The target was a TfoX N-terminal domain-containing protein from Actinomycetes.

Target sequence: MDAAAFEDASRTLLKEHPGDERGRMLQSPGLKTSGAFYAFATGNDLVVKLPAARVVELIEAGTGRPCAPRAGRPMRQWVRLTPADAELRLAYPAEAREFVTGLAAW

Starting antibody Fv, with each chain numbered sequentially: VH: QVQLVQSGAEVAKPGTSVKLSCKASGYTYTSLYMQWVKQRPGQGLEWIGTINAYYGLTGYAQKFQGKATLTADKSSKTVYMHLSSLASEDSAVYYCARGRYGSASQIAYWGQGTSVTVSS VL: DIVMTQSHLSMSTSLGDPVSITCKASQDIGDLLAWYQQKPGQSPRRLIYSADSRDIGVPDRFTGSGAGTDFTFTISSVQAEDLAVYYCQQHLSFPLTFGGGTKLEIK

The predicted pose of the binder on its target:
Amino acid sequence: MDAAAFEDASRTLLKEHPGDERGRMLQSPGLKTSGAFYAFATGNDLVVKLPAARVVELIEAGTGRPCAPRAGRPMRQWVRLTPADAELRLAYPAEAREFVTGLAAW
Amino acid sequence: QVQLVQSGAEVAKPGTSVKLSCKASGYTYTSLYMQWVKQRPGQGLEWIGTINAYYGLTGYAQKFQGKATLTADKSSKTVYMHLSSLASEDSAVYYCARGRYGSASQIAYWGQGTSVTVSS
Amino acid sequence: DIVMTQSHLSMSTSLGDPVSITCKASQDIGDLLAWYQQKPGQSPRRLIYSADSRDIGVPDRFTGSGAGTDFTFTISSVQAEDLAVYYCQQHLSFPLTFGGGTKLEIK
């Protein structure tokens, strides 16, 4: 997923969630809700925050790859994805947003 | 493209139950919120509740607590709504619907509707 | 629950004329309001979300405006295919709630 594709997804998500913000995870553009990052783009990857069991499932299915910004410290709630189409490029950040907001408490 | 295909029309007697289904077809994403909406003949739209099959999350409007039960089968990408203790006011068209990318609060894509008729 | 009120049950207009449909929320919902079109015998179709954002493929003649509690949906030049019932719906919080609908009739 290139930077233009992430920007397109970001515009759609921010329109549907006006209280959300853009941000930067170091040099990577990202999306935040209530001050918490839930997605960012690095290289050609989409990186999203999801529950640990969901991250494991995506990695085991071959859909995602581990996110390990430091050697020997795997990130249990972050997964690297390369979504092939525009709907997936929206769906994974949206799932991540729901996780970060704790919507399940409703 | 993405379509929501609902089960066929139901005719049921008062006091019985029915189970309606809604299957996503075309491109599908497993972590989606599916909404259910009721429309009585000649009347408006009434939100029943929502389900996310992957996380096992459900939510209901208070009016439908105990009346409607939402379940899902992740492998078949199908959600179900069980309506219990059917009465004449349950005669309606029932829609499943989801957001453009399946978010919890959005309704964009609608199924074709399932007619339920409760008759004595 | 947030009550959505559409004060007109029906409206008549002529082809090519503008028409505006109003919706009022019982509390401040910011701009988190959607508009749906339901043609006879069909499922609803979302036209507008977040008060003023057109969904993909929605013609430019359909616009939405408003914030807080008062919202307006406008068709700038009514076409024959616009015969439908129009519903507003708040998407701020559960339970999601709809207005009672406004039927648009073409003279």

All structures and binding effects here were model predictions, and experiments might show something different.

The first mutation was heavy Y54F, and predicted affinity fell. Heavy Tyr54, in CDR-H2, had packed against target Arg54 and Glu57 and hydrogen-bonded to the latter. The mutant could not be placed reliably, but since phenylalanine lacks only the hydroxyl, that bond probably mattered.

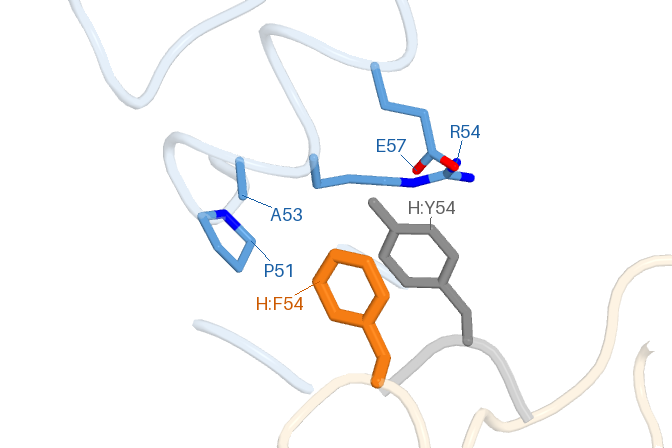
Heavy Y54F near target Arg54 and Glu57, with the old side chain gray, the new one orange and target residues blue. Here and below, any dashes link polar atoms that lie close in one sampled model; only those that persist from model to model count as bonds in the text.

Heavy S31K and light Y49Q came next, and predicted binding declined sharply. Heavy Ser31 had rested against target Glu95, while light Tyr49 only grazed target Lys15. Lysine might seem suited to a glutamate, but no dependable pose emerged, and neither mutation could be blamed alone.

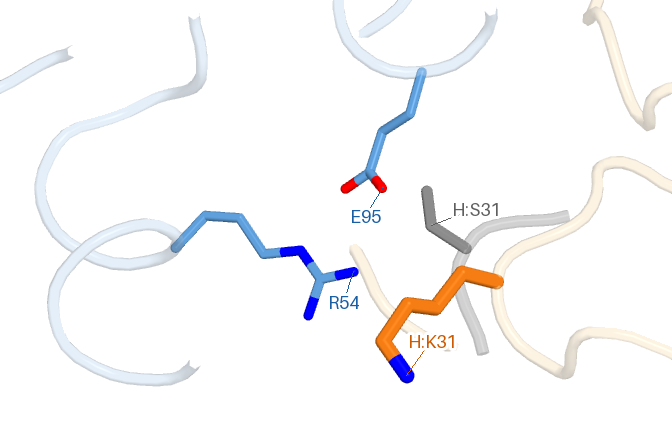
Heavy S31K beside target Arg54 and Glu95.

With heavy Y54S, A104S and Q106L, computed affinity dropped far below the starting design's, and the pose was uncertain. The two CDR-H3 residues had made only marginal contacts, so the likeliest cost was at heavy position 54, where serine lacked tyrosine's ring and reach.

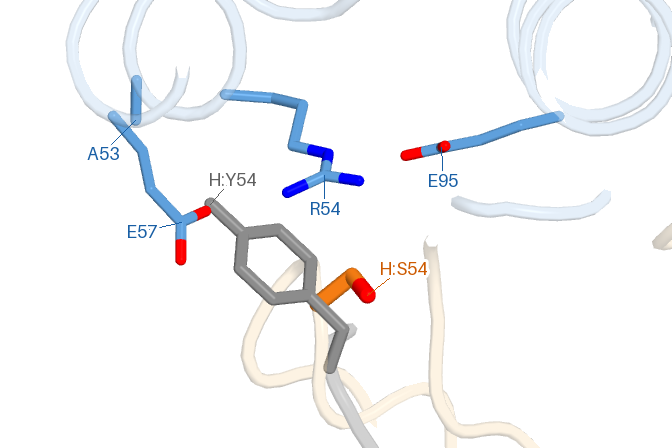
Heavy Y54S near target Arg54 and Glu57.

Heavy Y55R was combined with light F94Y and P95W, and predicted affinity fell steeply. Heavy Tyr55 had packed on target Pro51 and hydrogen-bonded to Glu95, light Phe94 had lain against target Trp106, and light Pro95 had no regular partner. Disturbing either aromatic contact, or reshaping CDR-L3, might explain why no clear pose remained.

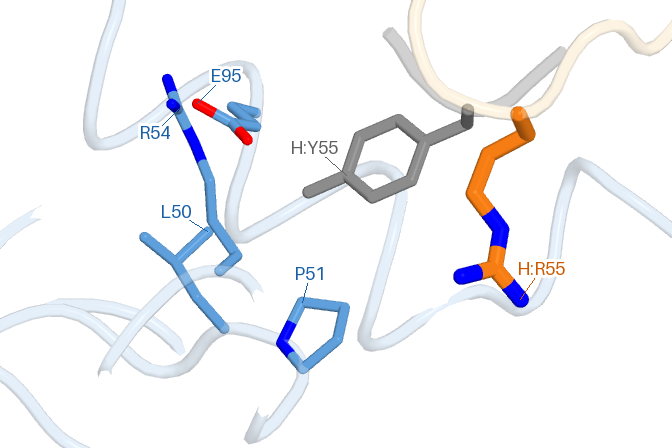
Heavy Y55R laid onto the earlier pose, near target Pro51 and Glu95.

The next mutant carried heavy Y54N and Y101R, and the modelled outcome was a large decline, without a credible pose. Besides removing heavy Tyr54, it replaced heavy Tyr101, which had hydrogen-bonded to target Glu16 and covered Leu90, Ala91 and Ala94. Arginine probably suited that nonpolar patch poorly.

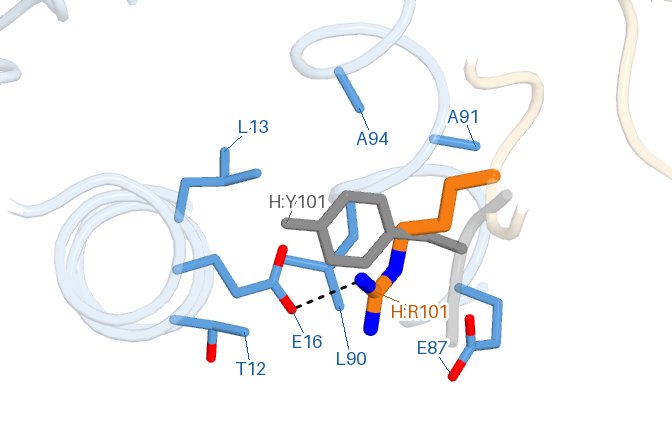
Heavy Y101R among target Glu16, Leu90, Ala91 and Ala94.

For heavy S31N and Y54N with light S53W, expected affinity was again much lower, and the placement unreliable. Light Ser53 had only brushed target Lys15, whereas both heavy mutations altered established contacts, with target Glu95 and with Arg54 and Glu57 respectively.

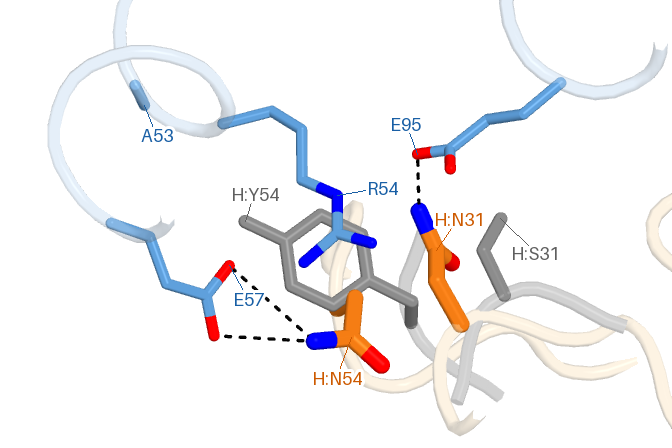
Heavy Y54N and S31N near target Arg54, Glu57 and Glu95.

Heavy S31N was then made alone, and predicted affinity fell, though less steeply. No trustworthy pose showed why. Since both asparagine and lysine had appeared in poorer mutants, the space beside target Glu95 may have favored a small residue.

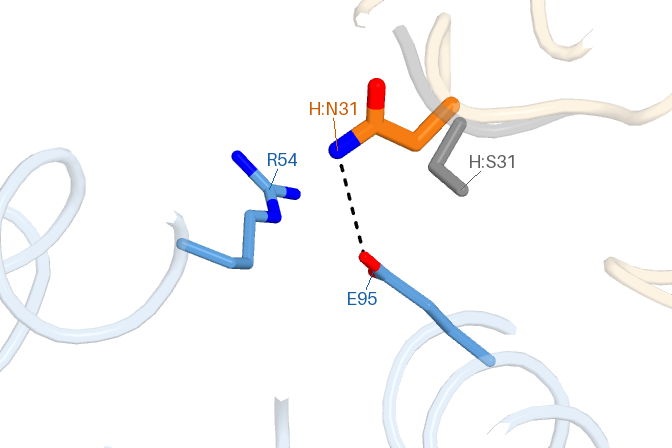
Heavy S31N beside target Arg54 and Glu95.

Heavy R100Y followed, in CDR-H3, and predicted binding improved. The arginine had scarcely reached target Glu87 despite their opposite charges, whereas tyrosine packed against both Glu87 and Leu90. A broad ring apparently served this partly nonpolar surface better, and the mutant became the best design so far.

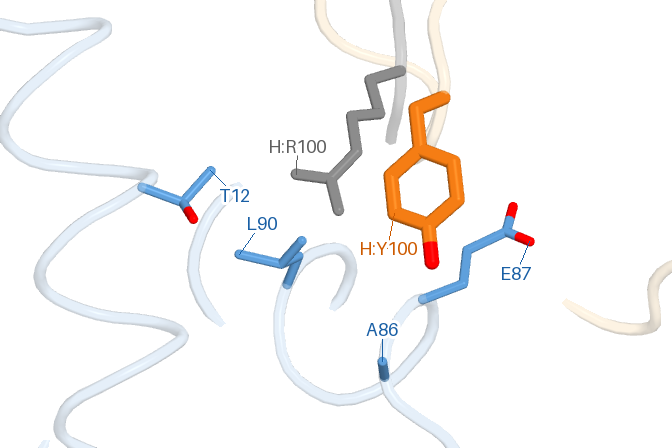
Heavy R100Y beside target Glu87 and Leu90.

With heavy Y101F and Q106F added, computed affinity decreased. Heavy Phe101 kept target Leu90 and picked up Thr12, but lost tyrosine's hydrogen bond to Glu16 and its packing on Leu13, Ala91 and Ala94. Heavy Phe106 lay against target Glu16, as glutamine had. New contacts with target Trp106 and Glu98 evidently did not compensate, and both mutations were dropped.

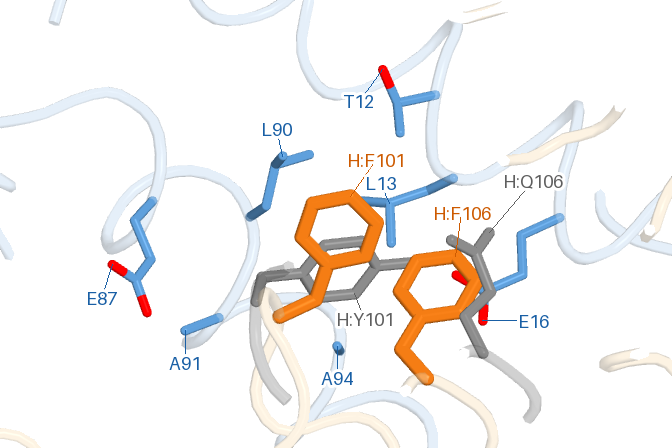
Heavy Y101F and Q106F near target Thr12, Glu16 and Leu90.

Heavy A53P, L57N and S105T were introduced together, and predicted affinity rose. The contacts did not explain this. Heavy position 53 stayed off the target, Asn57 touched target Leu103 more lightly than leucine had, and Thr105 lost serine's hydrogen bond to target Glu16. Heavy Tyr101 gained target Glu87 but lost Leu13, while heavy Tyr100 left target Leu90 and heavy Arg98 lost a salt bridge to target Glu87. Proline may have steadied CDR-H2, though nothing isolated it. All three were kept.

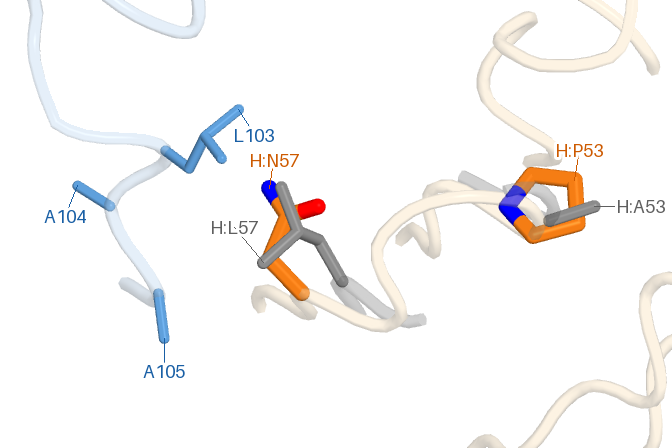
Heavy L57N and A53P, with target Leu103, Ala104 and Ala105.

The next mutations were heavy M34I and light G30F, and modelled binding improved. Light Phe30, in CDR-L1, packed on target Pro18 where glycine had offered nothing, and light Leu92 joined it. Aromatic rings stack well on proline, making this the plausible source, although heavy Ile34 could have helped without touching the target. Both were carried forward.

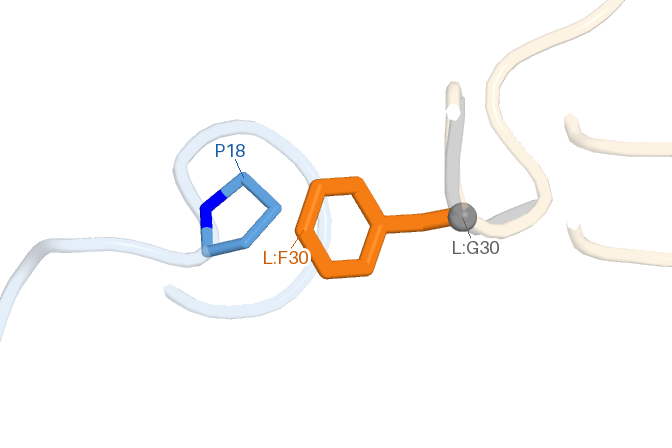
Light G30F beside target Pro18.

With heavy Y54E and Q106E, expected affinity fell far below that of the best design so far, and no reliable pose was found. Heavy Tyr54 and Gln106 had hydrogen-bonded to target Glu57 and Glu16 respectively, so each mutation probably set one negative charge against another.

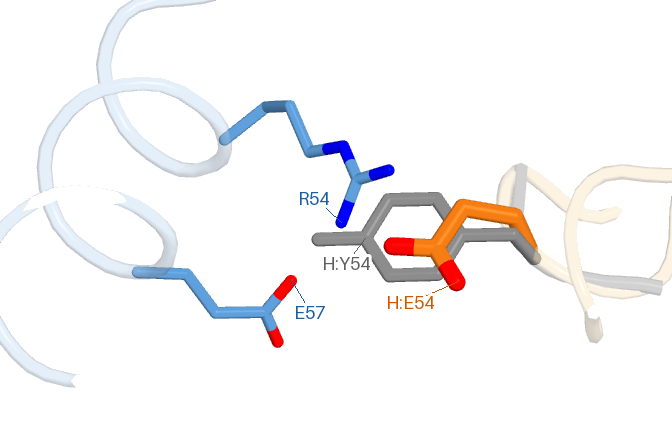
Heavy Y54E laid onto the earlier pose, near target Arg54 and Glu57.

Light D31E was tried next, and predicted affinity held steady. Glutamate preserved aspartate's salt bridge to target Lys15 and added some packing, suggesting that charge mattered more than length. The aspartate stayed.

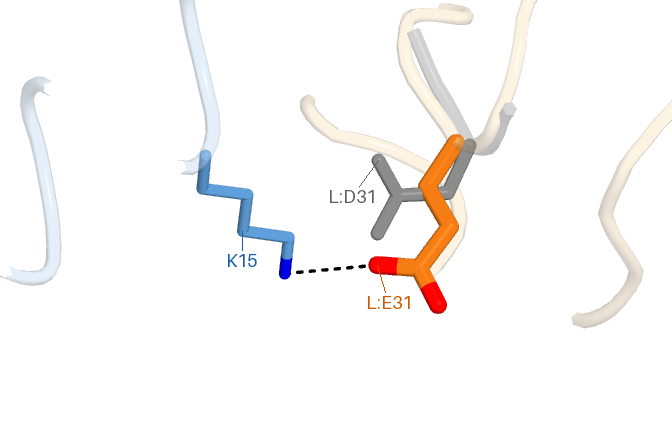
Light D31E beside target Lys15.

Heavy T105P followed, and computed binding declined sharply. Threonine had only skimmed target Glu16, and proline made no lasting contact. Heavy Ser103 lost its hydrogen bond to target Glu16, and light Leu32 and Leu92 left target Pro18, despite gains at target Glu87, Leu90 and Ala94. Proline's constrained backbone perhaps distorted CDR-H3 where serine and threonine had fitted, and it was not kept.

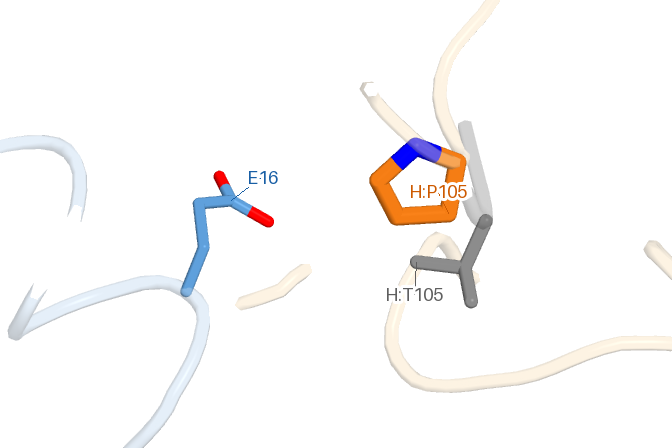
Heavy T105P near target Glu16.

For heavy T58V with light F30M and L32G, predicted affinity was far below that of the best design so far. Light Phe30 and Leu32 had both covered target Pro18, with Leu32 also touching Glu16, and neither replacement held any contact. Heavy position 58 lost a faint contact with target Ala105. The pose shifted, and heavy-chain contacts with target Glu16, Glu87 and Leu103 disappeared, perhaps because the light chain had lost its hold.

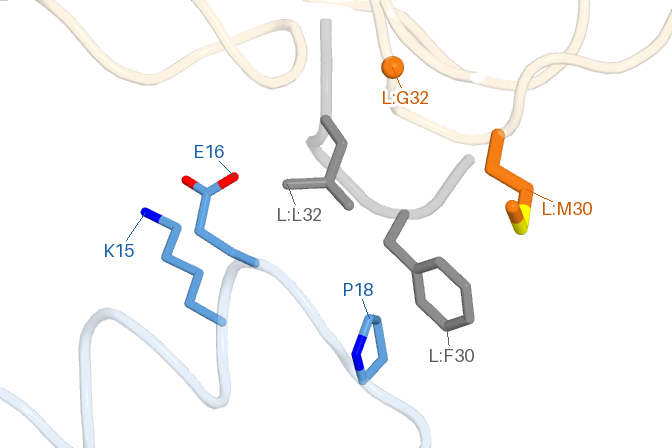
Light L32G and F30M near target Lys15, Glu16 and Pro18.

The best design overall therefore carried heavy M34I, A53P, L57N, R100Y and S105T with light G30F. It had a confidently modelled interface and was predicted to bind far better than the start.

Final sequence: VH: QVQLVQSGAEVAKPGTSVKLSCKASGYTYTSLYIQWVKQRPGQGLEWIGTINPYYGNTGYAQKFQGKATLTADKSSKTVYMHLSSLASEDSAVYYCARGYYGSATQIAYWGQGTSVTVSS VL: DIVMTQSHLSMSTSLGDPVSITCKASQDIFDLLAWYQQKPGQSPRRLIYSADSRDIGVPDRFTGSGAGTDFTFTISSVQAEDLAVYYCQQHLSFPLTFGGGTKLEIK

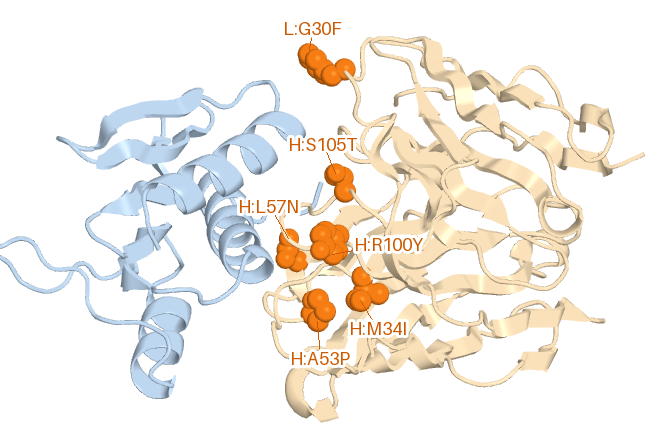
The final complex, with the target pale blue, the binder pale orange and side chains that differ from the start as orange spheres.

The predictions favored tyrosines against this target's acidic helices, where a ring could pack and a hydroxyl could bond. Heavy Tyr54 met target Glu57, heavy Tyr29 and Tyr55 met target Glu95, and heavy Tyr33 met target Glu98. In CDR-H3, heavy Tyr101 covered target Glu87 and Ala91, and tyrosine was preferred to arginine at position 100. Neutral polar groups, from heavy Ser103 and Gln106, suited target Glu16, and a small serine at heavy 31 suited target Glu95. On the light chain, the models favored either acidic residue at 31 for target Lys15, bulky nonpolar residues at 30, 32 and 92 around target Pro18, and Phe94 against target Trp106.

They argued against replacing heavy Tyr54, enlarging heavy Ser31 or putting proline at heavy 105. Less certainly, since these mutations came in groups, they disfavored trading interface tyrosines for arginine, placing acids opposite the target's glutamates and stripping the packing from target Pro18.